The binder covered a surface of a bacterial nuclear transport factor 2 family protein where helices, strands and loops came together. Nonpolar side chains lined the strands, while the surrounding helices and loops mixed aromatic, polar and charged groups. All structures and binding effects described here were predicted by computation, and none is an experimental finding.

Target sequence: MMQSNKEIAVSFLKDVSSGNVFEAYEKYASIEFKHHNLYYKGDLISLRNGMYESQQNFPHKILEVKQIIAEGDTVMTHSHVKLKQDDLGFILAHIFKIKDGKIIELWDFGQVIIENSPNENGPF

Starting nanobody (VHH) sequence: QVQLQESGGGSVQAGGSLRLSCVASGSTSGIYKMDWYRQAPGKQRELVAGITSDGRINYGDFVKGRFTISRDNAKNTVYLQMDSLKPEDTAVYYCAALVVLGAFADRWYWGHGTQVTVSS

Predicted starting complex, target first:
């Protein structure tokens, strides 16, 4: 059965956060994949390897997708991620371009959640 | 890119105190943890102390209450208060930051180190 673009985006995030990094890229990333994380070279292999290394350092990440919006080929996810159970964690947003069931382009944005934030509304 | 600048190193007599500082600059919003490591000649680099963005602290076993790590999030600065110094504490002390990069990736950044010398 065909997965929706929303399902592809969420499944990719679940796989990369749960130790299936190489499988996630094989299953969901296009050969044309490029990304815009400014800390890596923009090709698939560079980011995949960065995610793999992070999974070795933090093998028990917790992901909760808070919001998903899709229009046409574009999906945006808004997530809470913890590196381990007792973290406050991070706020992450991802933008995916998906064509023919494969991710062709990825953007990411994030904030680390801090103690004693002046924002009374919290991170979510 | 994150740049780390250590300061506060120097020479002190045994039993003395020093306070190290490390200021992070550049793209600092993703810093999850800041650590102090040390390396004496001929020895492996070892953890002295670490503090996460949400305030959790850990120390190397050899510290035994003599050192205190603290963090000022507004200034992106971590401090190491070093009391009751011993000649065995002589080493280069390095600041390190673990940055979470938003794509389920992370990277360590390292300072240049600051020398601490403790005379008997």

Residues were numbered sequentially along each chain, without an antibody numbering scheme. Every edit was made in the binder, on the best design so far.

The first mutant changed Gly55 to Tyr and Arg56 to Tyr in CDR2, and the predicted complex weakened. Arg56 had formed a salt bridge with target Asp87 and rested against Asp86, whereas Gly55 had only grazed the target. Tyrosine could not replace that charge pairing, but the mutant could not be placed reliably, so the cause remained uncertain.

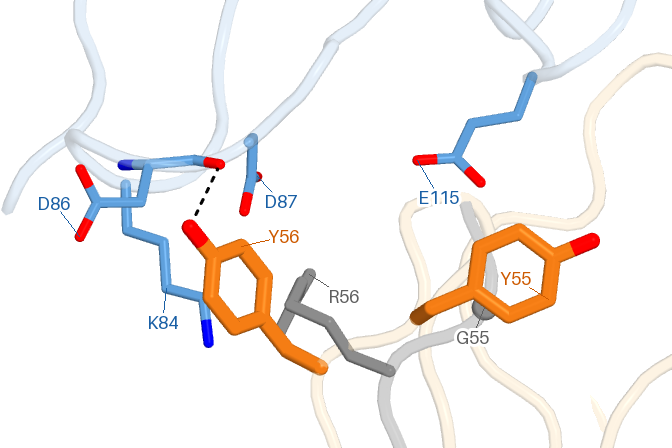
Arg56 to Tyr and Gly55 to Tyr near target Asp86, Asp87 and Glu115, with old side chains gray, new ones orange and target residues blue. Here and below, any dashes link polar atoms that lie close in one sampled model; a bond that most other predictions lack is treated as absent in the text.

Predicted binding after Leu101 to Ala and Ala105 to Thr, both in CDR3, was stronger. Ala101 preserved the backbone hydrogen bond to target Asn37 and the contact with Tyr39. Thr105 still met target Tyr40 and also reached Gly50 and Met51, suggesting that its branched side chain filled spare room beside the helix. Both edits were carried forward.

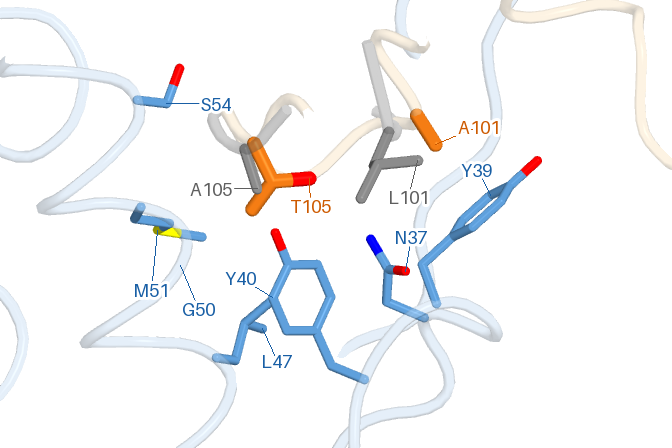
Ala105 to Thr and Leu101 to Ala among target Asn37, Tyr39, Tyr40, Gly50 and Met51.

For Gly102 to Met with Ala103 to Pro, also in CDR3, the verdict was likely worse binding. Met102 reached target Leu92, Asp108 and Phe109, while Pro103 settled against Val81, Phe90 and Leu92. However, the backbone hydrogen bonds from binder position 103 to target Asp108 and from Ala101 to target Asn37 disappeared, perhaps outweighing the added packing in this design.

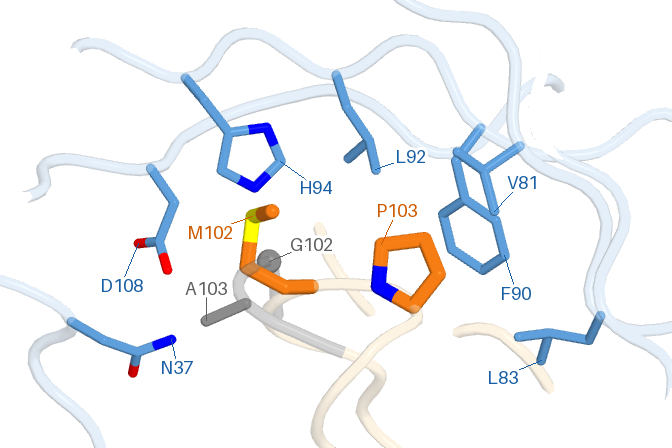
Ala103 to Pro and Gly102 to Met near target Val81, Phe90, Leu92 and Asp108, with the old binder laid onto the new pose.

After Tyr32 to Trp in CDR1 and Phe104 to Trp in CDR3, the modelled binder held the target more loosely than the best design so far. Trp32 gained nonpolar contacts but lost the tyrosine's hydrogen bond to target Asp87. Trp104 exchanged target Leu13 and Leu92 for Lys61 and Leu63, and the bond to target Asn37 again broke. Neither tryptophan could be blamed individually.

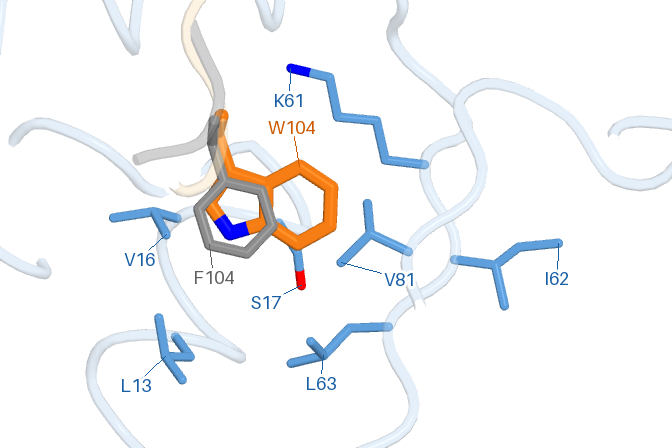
Phe104 to Trp among target Leu13, Val16, Ser17, Lys61, Leu63 and Val81.

Owing to Gly102 to Ser and Thr105 to Gly, the computed complex weakened. Ser102 formed a hydrogen bond to target Asp108, but binder Ala103 lost its own bond to that residue, and the Asn37 bond was also absent. Without a side chain, Gly105 gave up the packing on target Tyr40, Gly50 and Met51.

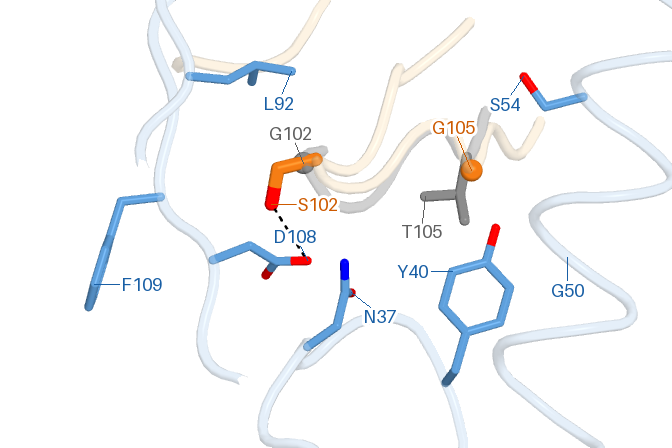
Thr105 to Gly and Gly102 to Ser near target Tyr40, Gly50 and Asp108.

Binding after Ser27 to Thr and Tyr32 to Arg in CDR1, together with Ser53 to Asp in CDR2, was predicted to be far weaker. Arg32 paired with target Asp87 but approached the positive Lys84, while Asp53 paired with Lys84 but approached the negative Asp87. Each salt bridge thus came with a probable repulsion. Ser53's hydrogen bonds to target Ile113 and Glu115 were also lost, and Thr27 made no lasting contact.

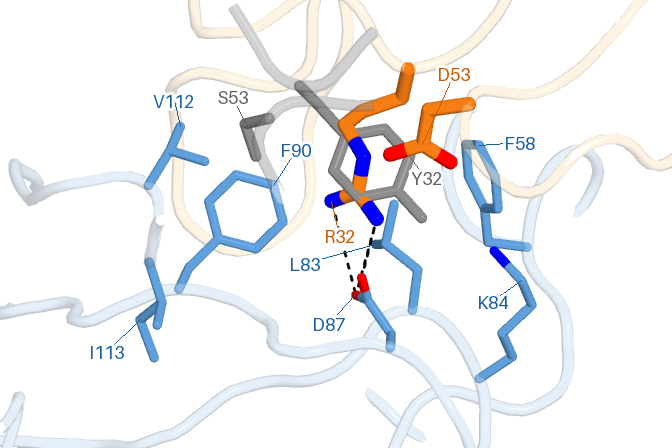
Tyr32 to Arg and Ser53 to Asp beside target Phe58, Lys84, Asp87 and Ile113.

Combining Ser27 to Ile, Gly102 to Lys and Ala103 to Tyr gave what was likely much worse binding. No dependable pose emerged, leaving the reason open. Burying a charge and a large ring where Gly102 and Ala103 had approached the target's strands may have been costly.

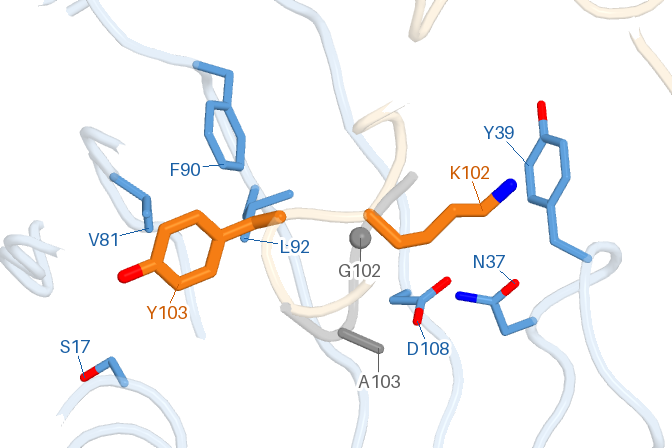
Ala103 to Tyr and Gly102 to Lys near target Phe90, Leu92 and Asp108, with the mutant laid onto the earlier design's pose.

After Thr105 to Gly and Asp106 to Ser in CDR3, the expected hold was much looser than that of the best design so far. Gly105 again shed the threonine's packing. Asp106 had hydrogen-bonded to target Ser54 and Asn57 and lain against Phe58, whereas Ser106 offered only a backbone bond to target Tyr40. Shortening both side chains apparently released the loop from the helix.

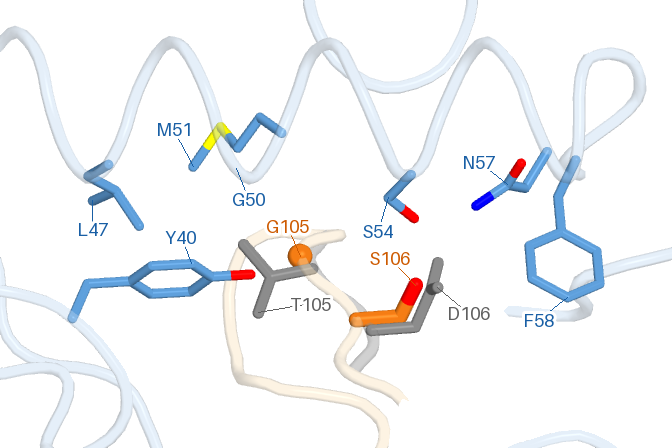
Asp106 to Ser and Thr105 to Gly near target Tyr40, Met51, Ser54, Asn57 and Phe58.

With Ser53 to Pro and Gly102 to Ala, the modelled complex weakened. Pro53 touched target Val112 but, lacking a hydrogen-bond donor, lost the bond to the Ile113 backbone. Ala102 pressed on target Asp108, and the neighbouring backbone bonds to Asn37 and Asp108 vanished, suggesting that even a methyl group disturbed this arrangement of CDR3.

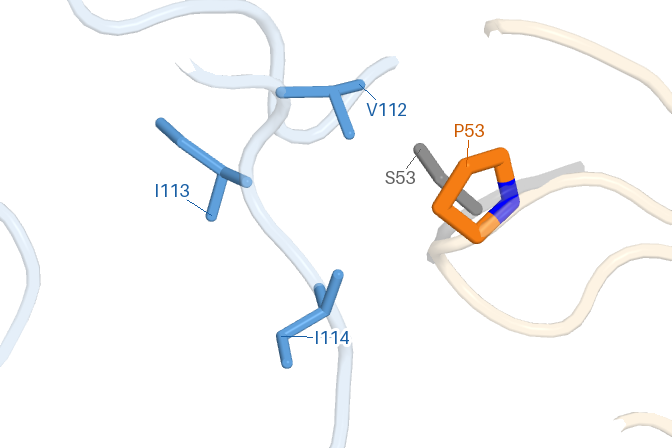
Ser53 to Pro beside target Val112, Ile113 and Ile114.

Predicted binding after Ile31 to Ser in CDR1, Gly55 to Ser and Asp106 to Gly was far weaker, and the binder's position became uncertain. Ile31 and Gly55 had scarcely met the target, so removal of Asp106's hydrogen bonds to target Ser54 and Asn57 was the most plausible cause, although it was not isolated.

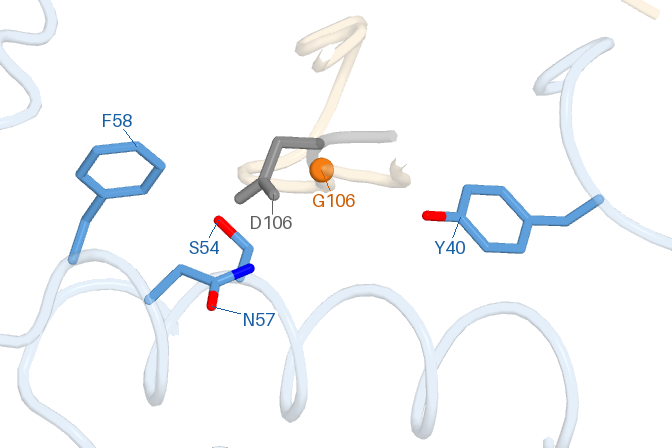
Asp106 to Gly near target Tyr40, Ser54, Asn57 and Phe58.

For Gly55 to Asn with Leu98 to Val in CDR3, the result was likely no change in binding. Val98 maintained the contact with target Phe58. Asn55 gained a hydrogen bond to target Glu115, but binder Ser53 and Ala103 lost their bonds to the target, so gains and losses may have cancelled. Neither edit was kept.

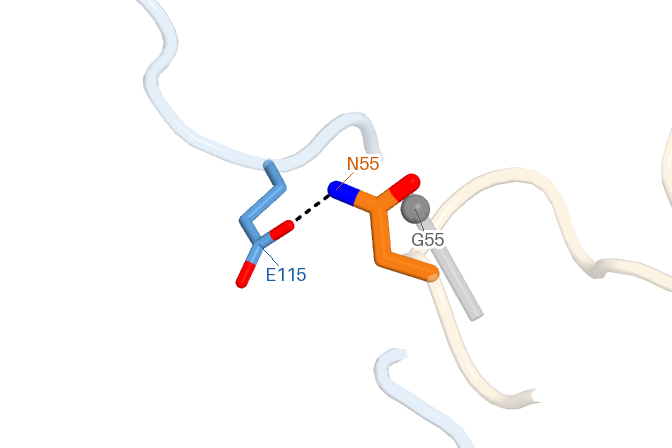
Gly55 to Asn beside target Glu115.

After Arg56 to Ile and Thr105 to Gly, the binder was predicted to hold on far more loosely than the best design so far. The edits removed both the charge that had paired with target Asp87 and the side chain beside target Met51. Without a credible pose, their effects could only be inferred.

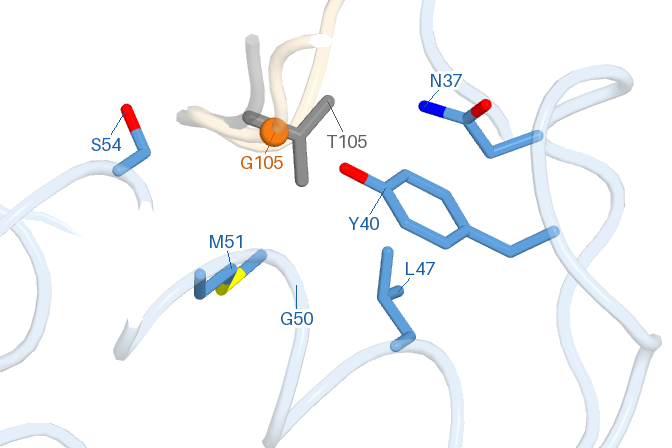
Thr105 to Gly near target Tyr40, Gly50 and Met51.

Owing to Ala101 to Tyr and Phe104 to Trp, the predicted complex strengthened, and the pose shifted. Tyr101 lay against target Tyr39 without the Asn37 bond. Trp104 kept target Val16, Ser17, Val81 and Leu92, added Met51, Gln55, Lys61 and His94, and hydrogen-bonded to Gln55. Binder Tyr32 moved from target Asp87 to Phe58. Since Trp104 had fared worse alongside Trp32, its value probably depended on the new seating. Both edits were retained.

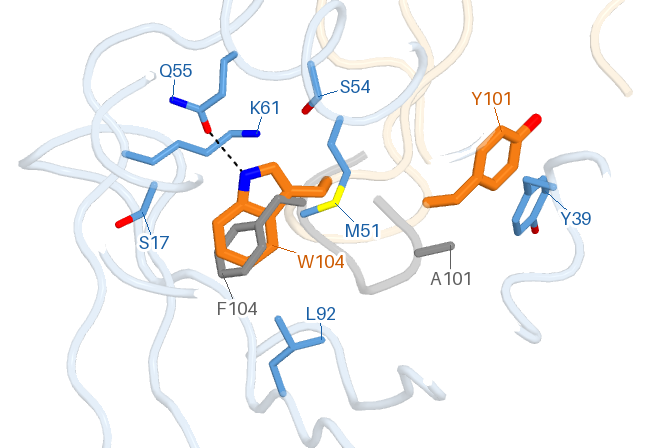
Phe104 to Trp and Ala101 to Tyr among target Tyr39, Met51, Gln55, Lys61 and Leu92.

Computed binding after Tyr32 to Trp, Gly102 to Met and Ala103 to Pro was stronger. Trp32 spanned target Phe58 and Leu83, Met102 reached Leu92, Asp108 and Phe109, and Pro103 covered Val81, Leu83, Phe90 and Leu92. All three had appeared in losing mutants. Now, however, the shifted pose already lacked the bonds they had previously broken, so their packing presumably came at less cost. They were carried forward.

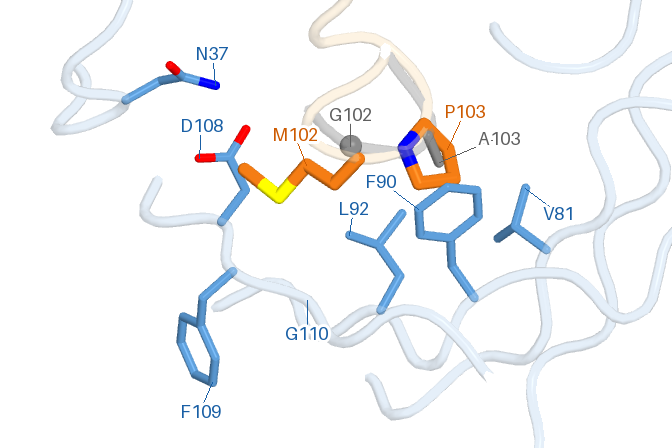
Ala103 to Pro and Gly102 to Met against target Val81, Phe90, Leu92, Asp108 and Phe109.

The outcome of Val100 to Tyr and Thr105 to Trp in CDR3 was likely much worse binding. Val100 had nestled among target Phe58, Leu83 and Phe90, and Thr105 had by then come to hydrogen-bond with target Asn37 beside Tyr39. Large rings may have crowded these sites, although no trustworthy pose was available to confirm this.

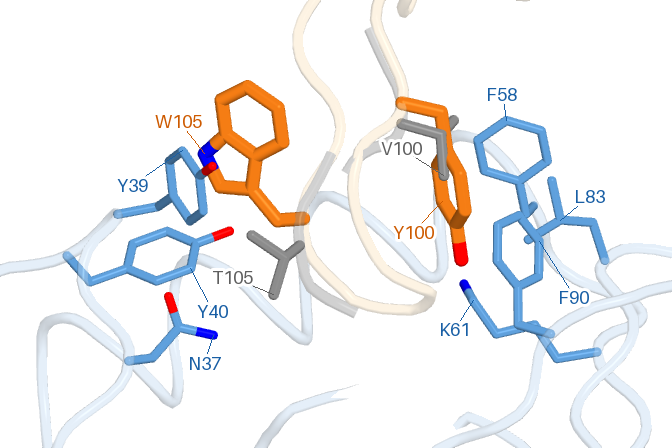
Thr105 to Trp and Val100 to Tyr near target Asn37, Tyr39, Phe58, Leu83 and Phe90.

The best design overall therefore carried Trp32, Tyr101, Met102, Pro103, Trp104 and Thr105. It was predicted to bind far better than the starting nanobody, with moderate confidence in the modelled interface.

Final sequence: QVQLQESGGGSVQAGGSLRLSCVASGSTSGIWKMDWYRQAPGKQRELVAGITSDGRINYGDFVKGRFTISRDNAKNTVYLQMDSLKPEDTAVYYCAALVVYMPWTDRWYWGHGTQVTVSS

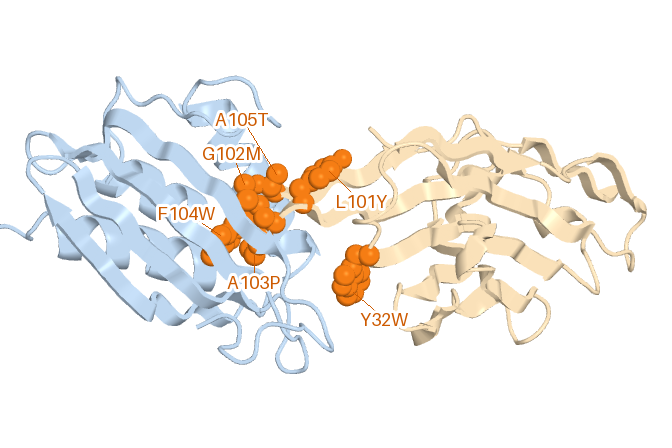
The whole final complex, with the target pale blue, the binder pale orange and side chains differing from the start as orange spheres.

Taken together, the predictions favored an interface carried by CDR3. They placed a large aromatic residue at binder position 104, between the target's helices and strands and within hydrogen-bonding reach of Gln55. Compact nonpolar residues at 100 and 103, a flexible methionine at 102 and tryptophan at 32 covered target Phe58, Val81, Leu83, Phe90 and Leu92, while tyrosine at 101 met target Tyr39. The edits at 32, 102 and 103 were favored only as a group, after Tyr101 and Trp104 were in place. Threonine at 105 and aspartate at 106 supplied polar anchors to target Asn37, Ser54 and Asn57. The predictions disfavored mutants that shortened those anchors, put bulky rings at 100 and 105, replaced Arg56 in the earlier pose, or added charges between target Lys84 and Asp87.